# Designing an antibody Fv against a Herpetosiphon protein

The target is a putative restriction endonuclease domain-containing protein from Herpetosiphon.

Target sequence: MPTQRLIDLEHFLQADFQHAELVQGVVQPVSPVQLQHSLIVTKLLVSLSLWNQTQTQPGLVGTELGFILGPNTLRAADVFFINSNQLGQQQSGDRYWQGAPSLAVEVISPNERAIDVEEKINDYLAANLQLMWIIYPRLGSVHQIEPTQPRRILGLNDCLEHARILPQFVVPIRELLS

Starting heavy (HC) and light (LC) chains, each numbered sequentially: VH: QVQLQESGPGLVAPSQSLSITCTVSGFSLTSYEVNWVRQPPGKGLEWLGMINTNGITTYNSALKSRLSISKDNSKSQVFLKMNSLHTDDTARYYCARLTDIGFDYWGQGTTLTVSS VL: DIVLTQSPASLSASVGETVTITCRASGNIVNYLAWYQQKQGKSPQLLVYYASNLADGVPSRFSGSGSGTQYSLKINSLQPEDFGSYYCQHIYDELLTFGGGTKLEIK

Computed backbone of the complex, before any changes:
């Protein structure tokens, strides 16, 4: 029988687990990604980074940063954007970010279960995430998730965009997934 | 073009073992999971188990003591083995490709008859 | 294990009629529900995914709906090629169970 050990956030940070998340006290390893996943992350990261440089007050764009979403929960996002208005409150974070970003993006791998994806979404929403994109490369679709809004399902003929969180940012989904 | 094709022995005696091969083309077993489903004559679909892209298997709880699924990525083949066959195992056996939406491609199925 | 209860088990209808098939899950499956059509002697084919999205090439007279534990497949204006068996399936967790099926017969 597999044994699940519960650890708190402080222990997780001290142990310096590599390529892992903490999900309600349980350490969950993260497998290496496949080529398509890596290419999609790269394309989106480049597009967001270039867009961010055009903003009057640029925020932070990156990949694989850990976010502390609850007392014993740390999740990594494939791509993230942190708005400049969040920067002044966290200057001692030389490891992980406290709270949710403005945008979190997940690119779904073949072995991920729907129940695990939904749990991750709920963890981000409980930490007041404002925008999340769940990219399903094999479907050719993206689920757009916002608080208090019905989930939107975007297809290959749609674009990734959000006027309030990402003003003037536009990426055609077909090009992103190609 | 995505295709899956099952091949098996057709007729097997009770208490013996079954081996069915699913040969796939048009996709890689490192990118998509393959599942096994059976359908007894005149009855509904019963999920048997799966093997994911990393080779990890999950089985129908009622049958797991008798089932084994494996694959050979380089040959594009997935294998279903079932031990201790019973006449109730008579069915059409399918392999199907799992995606984020469900089983989007199915083989034509191969019929197994378990009879003495 | 999540159990899918599909009803009715069989249904007779005439060409041009509208029919509805229901699928009830024993737990919340968060719209991770698919519908399949199986014609006599053929392999199943995907009709609907994520509860309400039509698979490629599926006529618009088919529609899926529902959420949580209650889901439906509706077929408007039945055509001769729509007769056969229909199955719901969830892909929410590791055990990908099917509903018991609905046989749709011509009246």
């Amino acid at each position: 029988m597999p044994t699940q050990r519960l650890i708190d956030l402080e222990h997780f940070l001290q142990a310096d687990f590599q390529h892992a998340e903490l999900v309600q006290g349980v350490v969950q390893p993260v497998s290496p990604v496949q080529l398509q996943h890596s290419l999609i992350v790269t394309k989106l990261l480049v597009s967001l980074s270039l867009w961010n440089q055009t903003q009057t007050q640029p925020g932070l764009v990156g990949t694989e940063l850990g976010f502390i979403l609850g007392p014993n929960t740390l999740r990594a996002a494939d791509v993230f954007f942190i708005n400049s208005n969040q920067l002044g409150q966290q200057q001692s974070g030389d490891r992980y970010w406290q709270g949710a970003p403005s945008l979190a993006v997940e690119v779904i791998s073949p072995n991920e279960r729907a129940i695990d994806v939904e749990e991750k979404i709920n963890d981000y929403l409980a930490a007041n995430l404002q925008l999340m994109w769940i990219i399903y490369p094999r479907l050719g679709s993206v689920h757009q998730i916002e608080p208090t809004q019905p989930r939107r399902i975007l297809g290959l003929n749609d674009c990734l965009e959000h006027a309030r969180i990402l003003p003037q940012f536009v990426v055609p989904i077909r090009e992103l997934l190609s | 073009q995505v295709q899956l094709q099952e091949s098996g022995p057709g007729l097997v005696a009770p208490s013996q073992s079954l081996s069915i091969t699913c040969t796939v083309s048009g996709f890689s077993l490192t990118s998509y999971e393959v599942n096994w489903v059976r359908q007894p004559p005149g009855k509904g679909l019963e999920w048997l188990g799966m093997i994911n892209t990393n080779g990890i298997t999950t089985y129908n709880s009622a049958l797991k003591s008798r089932l084994s699924i494996s694959k050979d990525n380089s040959k594009s083949q997935v294998f279903l083995k079932m031990n201790s066959l019973h006449t109730d195992d008579t069915a059409r056996y399918y392999c199907a490709r799992l995606t984020d939406i469900g089983f989007d491609y199915w083989g034509q199925g191969t019929t197994l008859t378990v009879s003495s | 294990d999540i159990v899918l209860t599909q009803s009715p088990a069989s249904l007779s209808a005439s060409v041009g009629e509208t029919v509805t098939i229901t699928c009830r899950a024993s737990g919340n499956i968060v719209n991770y529900l698919a519908w399949y059509q199986q014609k006599q002697g053929k392999s199943p084919q995907l009709l609907v995914y994520y509860a309400s999205n039509l698979a490629d090439g599926v006529p618009s007279r088919f529609s899926g709906s529902g959420s949580g534990t209650q889901y439906s497949l509706k077929i408007n204006s039945l055509q001769p090629e729509d007769f056969g068996s229909y199955y719901c399936q969830h892909i929410y967790d590791e055990l990908l169970t099917f509903g018991g099926g609905t046989k749709l017969e011509i009246k």

Every structure here, and every gain, loss or tie, is computed rather than measured.

## The heavy-chain loops around target Arg138

The first variant, HC Tyr32→Glu/HC Glu33→Asp/LC Tyr92→Trp, scores below the starting design, which remains the current lead. HC Glu32 gains a salt bridge to target Arg138, but the shorter HC Asp33 loses that bridge, as does HC Asp100, and HC Arg97 brings a like charge close. LC Trp92 keeps the tyrosine's contacts and adds target Glu118, suggesting that the trouble lies in the heavy chain.

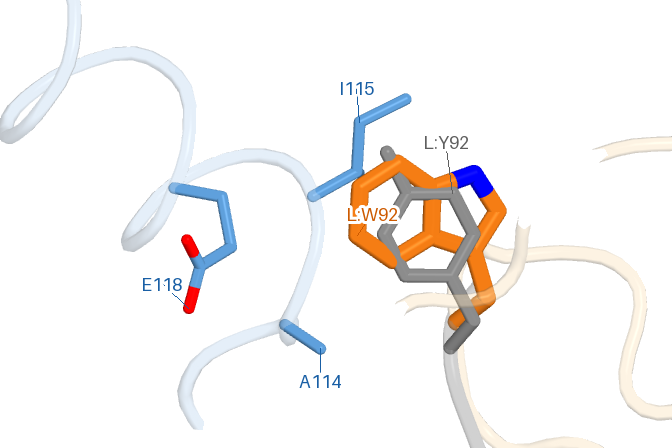
LC Tyr92→Trp, old side chain gray and new orange, with target Ala114, Ile115 and Glu118 in blue. These views use one predicted model apiece and draw its polar contacts as dashes; some don't hold up in repeat predictions, and the text doesn't count them.

HC Thr99→Val is predicted to be helpful and becomes the current lead. This CDR-H3 threonine only grazes target Arg138, whereas valine rests against both Arg138 and Leu139. Exchanging a hydroxyl for a methyl probably suits the leucine and the arginine's hydrocarbon stem.

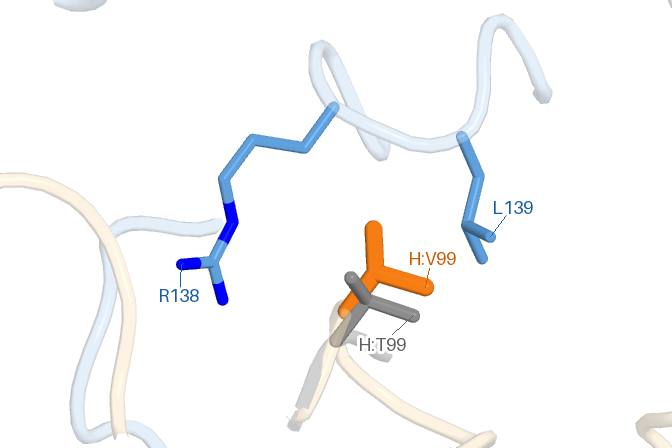
HC Thr99→Val with target Arg138 and Leu139.

## Both chains and target residues 111–118

With HC Ser31→Leu/HC Glu33→Met/LC Tyr92→Gly, predicted binding is far weaker. No reliable pose emerges, so only the old contacts offer clues. Methionine cannot reproduce the salt bridge from HC Glu33 to target Arg138, and glycine has no ring to lay against target Ala114 and Ile115.

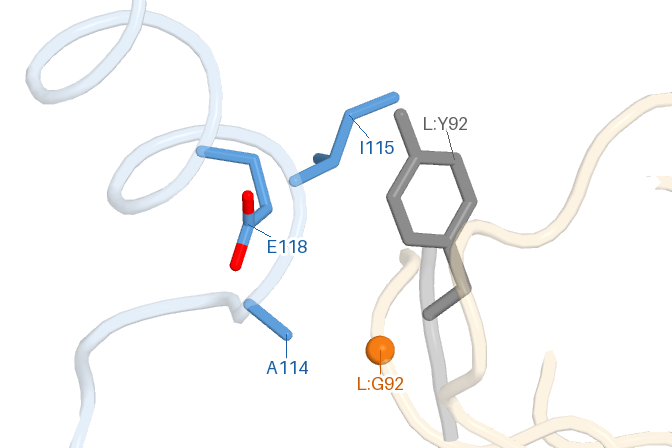
LC Tyr92→Gly with target Ala114, Ile115 and Glu118.

HC Tyr32→Trp/LC Tyr32→Lys/LC Tyr92→Met comes out far behind in the prediction and cannot be placed with confidence. In the current lead, these tyrosines cover target Arg138, Ala114, Ile115 and Glu118. Lysine might in principle pair with Glu118, but any such attraction fails to rescue the combination.

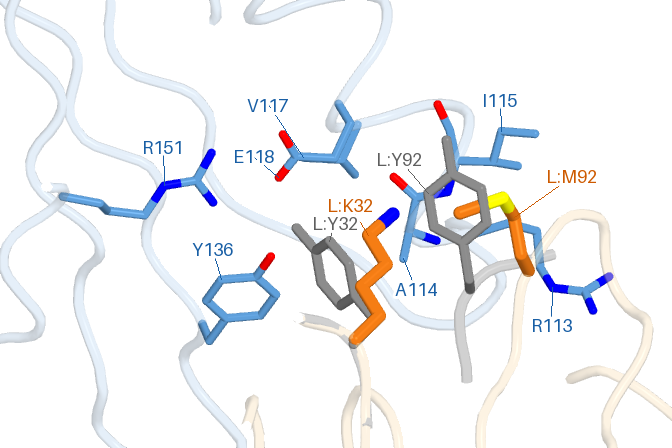
LC Tyr32→Lys/LC Tyr92→Met laid onto the earlier pose, near target Ala114, Ile115 and Glu118.

Alone, HC Tyr32→Gln is expected to reduce affinity. Both side chains lie against target Arg138, so no lost contact explains the result. An aromatic face may simply support arginine better than a flexible amide does.

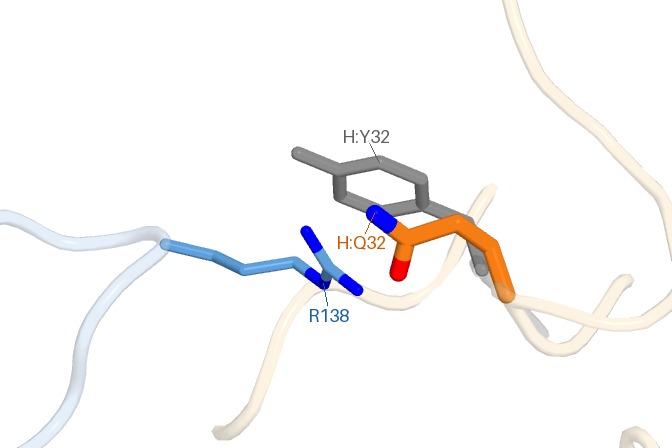
HC Tyr32→Gln with target Arg138.

In CDR-H2, HC Met50→Leu/HC Thr58→Ile is predicted to be harmless, but brings no gain and is not kept. Either side chain at position 50 merely brushes target Arg113, and position 58 makes no lasting contact before or after.

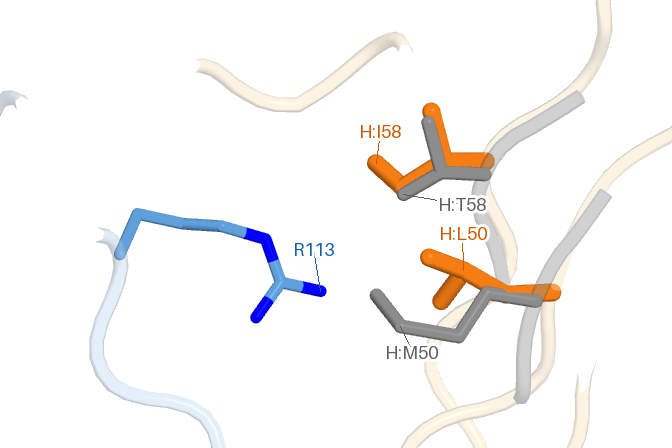
HC Met50→Leu/HC Thr58→Ile with target Arg113.

LC Tyr32→Phe/LC Tyr50→Asp/LC Glu94→Asp scores far below the current lead, with no trustworthy pose. Phenylalanine lacks the hydroxyl that bonds to target Glu118. Aspartate at 50 replaces a tyrosine that rests on target His143 and Ile153 and hydrogen-bonds to Arg151. These losses seem likelier causes than shortening LC Glu94, which hardly reaches target Arg113 here.

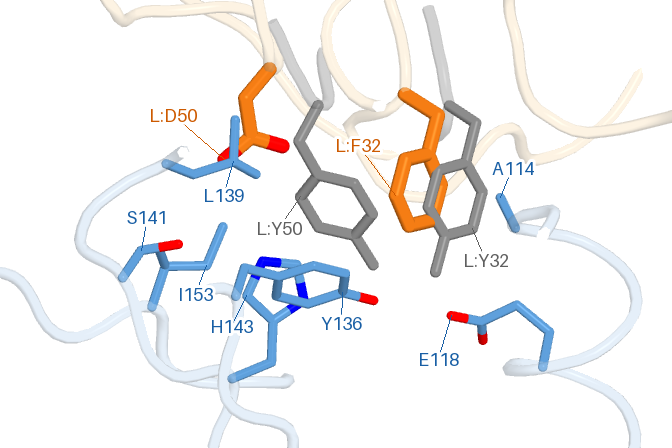
LC Tyr32→Phe/LC Tyr50→Asp near target Glu118, Tyr136, His143 and Ile153.

## CDR-H2 and CDR-H3 facing the target's loops

HC Asp100→Glu leaves predicted binding about the same, and the current lead stands. The longer acid keeps the salt bridge to target Arg138 and the packing against Tyr136 and Leu139. It also reaches target Ile108, and LC Tyr92 gains a backbone hydrogen bond to target Ala114, without evident benefit.

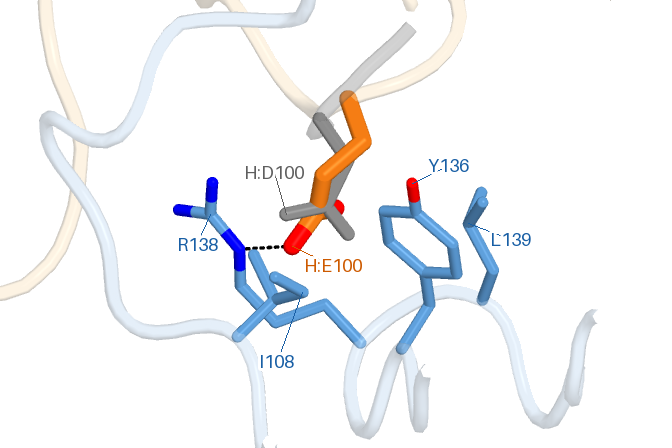
HC Asp100→Glu with target Ile108, Tyr136, Arg138 and Leu139.

HC Thr53→Trp/LC Tyr32→Val/LC Asp93→Gln is predicted to be harmful, and the antibody sits differently. HC Thr53 fits against target Pro110 and hydrogen-bonds to Asn111, whereas the bulky tryptophan lies by Gly140, Leu156 and Leu177. LC Val32 loses steady contact, and LC 93 moves from target Ile115 to Ser109 and Pro110. The new contacts apparently do not repay the old.

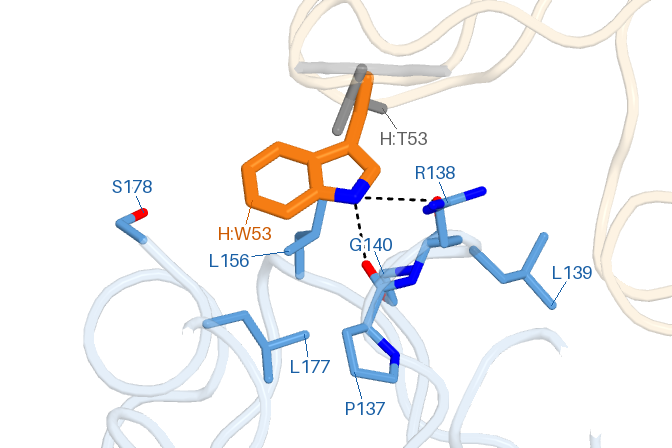
HC Thr53→Trp near target Gly140, Leu156 and Leu177, with the old binder laid onto the new pose.

HC Met50→Gln/HC Val99→Ile/HC Asp100→Glu comes out ahead in the prediction, and all three replacements carry forward. HC Gln50 makes no steady contact, HC Ile99 retains valine's packing on target Arg138 and Leu139, and HC Glu100 again reaches target Ile108. Meanwhile, LC Tyr49 releases target Leu139 and LC Tyr50 releases target Ile153. Since glutamate alone is neutral, the larger hydrophobe at 99 plausibly contributes, though no variant isolates it.

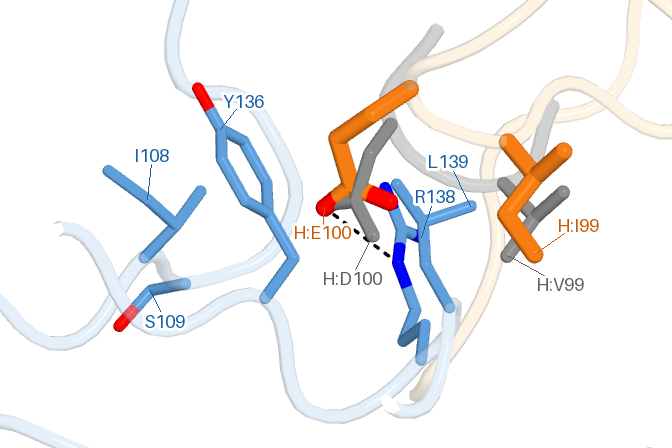
HC Val99→Ile/HC Asp100→Glu near target Ile108, Tyr136, Arg138 and Leu139.

For HC Glu33→Asp/HC Thr53→Ser/HC Ile101→Trp, predicted binding is much weaker. Aspartate seems too short, losing both the salt bridge to target Arg138 and the hydrogen bond to the Asn111 backbone. Serine preserves threonine's hydrogen bonds but not its packing. Tryptophan trades target Leu139 for Arg113, Ala114 and Tyr136, while HC Glu100 leaves target Ile108.

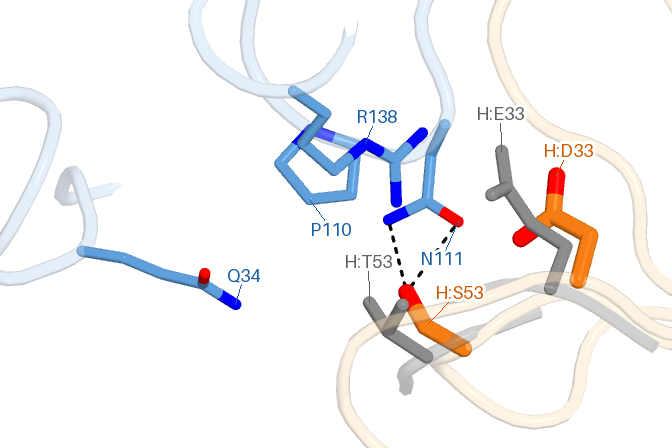
HC Glu33→Asp/HC Thr53→Ser with target Gln34, Pro110, Asn111 and Arg138.

HC Asn54→Asp scores about level with the current lead and is not adopted. A glancing contact with target Asn111 becomes a hydrogen bond, perhaps offset by the cost of drawing a charged group away from water.

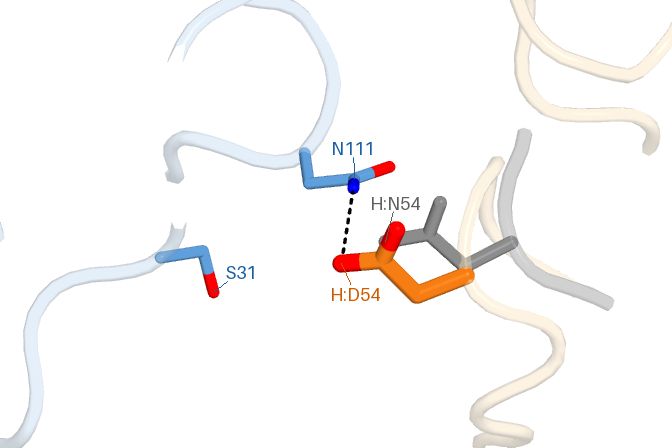
HC Asn54→Asp with target Ser31 and Asn111.

HC Gln50→Met/HC Ile99→Thr/LC Tyr92→Phe is expected to reduce affinity sharply. Phenylalanine keeps the tyrosine's contacts, but threonine gives up the packing on target Arg138 and Leu139. HC Glu33 also abandons target Arg138 and Asn111 for Arg113, and HC Thr30 loses its backbone bond to target Gln34. This fits a need for nonpolar bulk at 99, although the other replacements may share the blame.

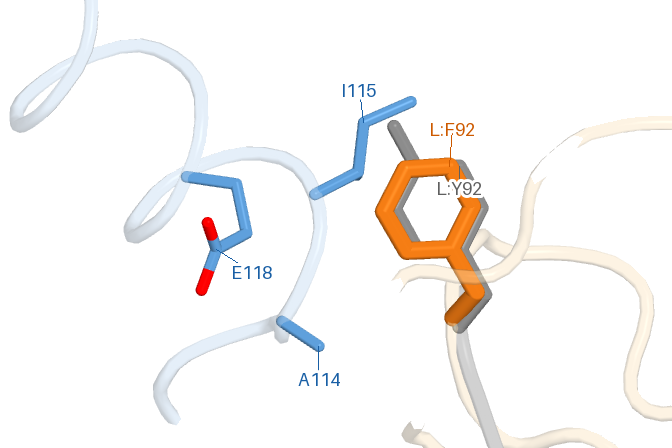
LC Tyr92→Phe with target Ala114, Ile115 and Glu118.

HC Asn54→Asp/HC Ile101→Gly is expected to enhance affinity and becomes the current lead. Aspartate again bonds to target Asn111. Glycine largely gives up target Leu139, but LC Tyr49 regains it, LC Tyr50 regains target Ile153, and HC Glu33 meets target Pro110. Because the aspartate alone is neutral, glycine appears to matter, by itself or in partnership, perhaps by letting its neighbors settle closer.

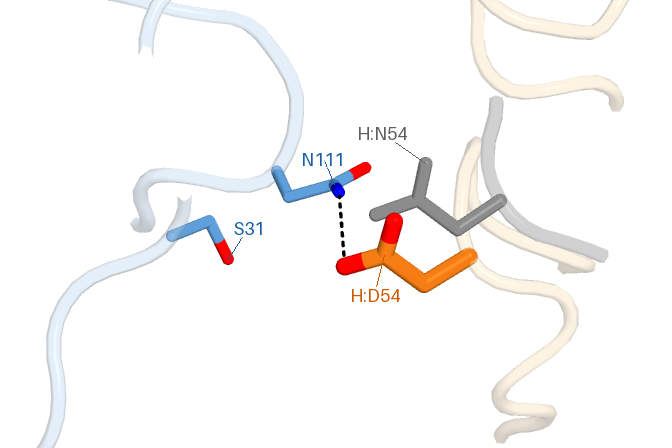
HC Asn54→Asp in the paired variant, with target Ser31 and Asn111.

## The surface around target Leu139

HC Ile99→Arg/LC Ile91→Val falls behind in the prediction. Arginine adds contact with target Leu139 but puts a positive charge beside Arg138, a likely penalty, and HC Glu33 loses target Pro110. Both side chains at LC 91 only skim target Ala114.

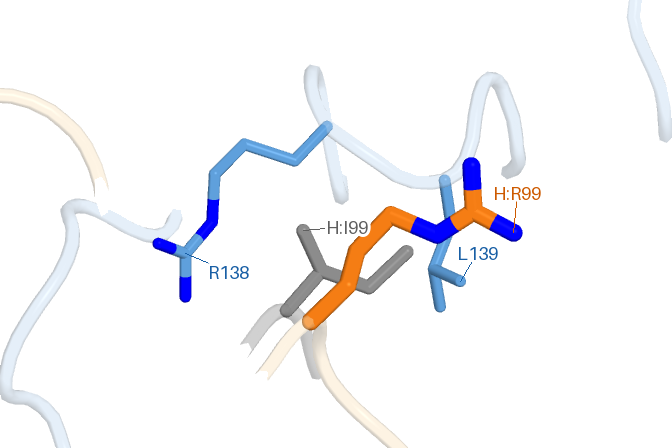
HC Ile99→Arg with target Arg138 and Leu139.

The framework replacement LC Tyr49→Trp is predicted to be harmless, though no better, and is not kept. The larger ring extends from target Leu139 onto Ser141 and Ile153. The contacts do not explain why this extra coverage brings no gain.

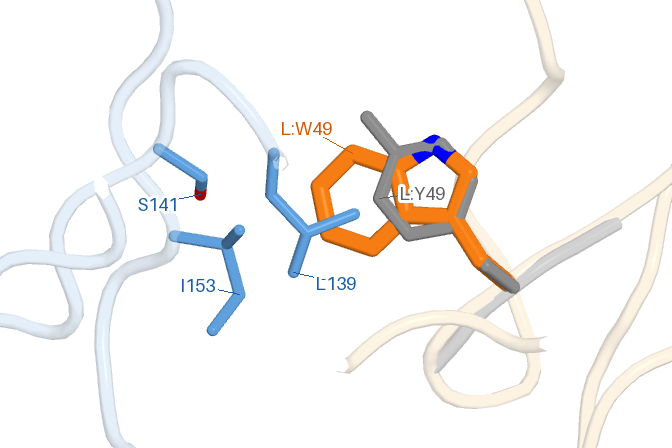
LC Tyr49→Trp with target Leu139, Ser141 and Ile153.

## The whole interface

The best design carries HC Met50→Gln/HC Asn54→Asp/HC Thr99→Ile/HC Asp100→Glu/HC Ile101→Gly and the original light chain. It scores far above the start, with a confidently predicted interface.

Final sequences: VH: QVQLQESGPGLVAPSQSLSITCTVSGFSLTSYEVNWVRQPPGKGLEWLGQINTDGITTYNSALKSRLSISKDNSKSQVFLKMNSLHTDDTARYYCARLIEGGFDYWGQGTTLTVSS VL: DIVLTQSPASLSASVGETVTITCRASGNIVNYLAWYQQKQGKSPQLLVYYASNLADGVPSRFSGSGSGTQYSLKINSLQPEDFGSYYCQHIYDELLTFGGGTKLEIK

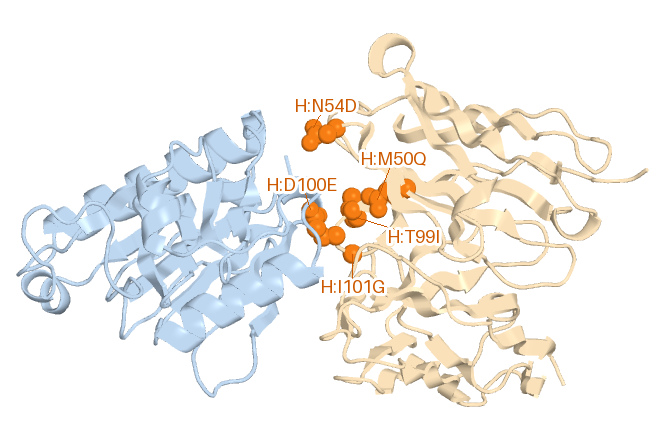
The final complex, target pale blue and binder pale orange, with side chains that differ from the start as orange spheres.

The predictions favor surrounding target Arg138 with tyrosine at HC 32, glutamate at HC 33, a branched hydrophobe at HC 99 and either acid at HC 100. At target Pro110 and Asn111, they favor compact hydrogen-bonding residues: HC Thr53, and HC Asp54 when paired with glycine at HC 101. They also favor keeping LC Tyr32 and Tyr92 on the target helix bearing Ala114, Ile115 and Glu118, and LC Tyr50 on target His143 and Ile153, although that evidence comes from combined replacements.

They argue against shortening HC Glu33, putting threonine or arginine at HC 99, placing tryptophan at HC 53 or 101, and stripping the contacting rings, again mostly on the evidence of combinations. An added contact does not by itself ensure stronger predicted binding.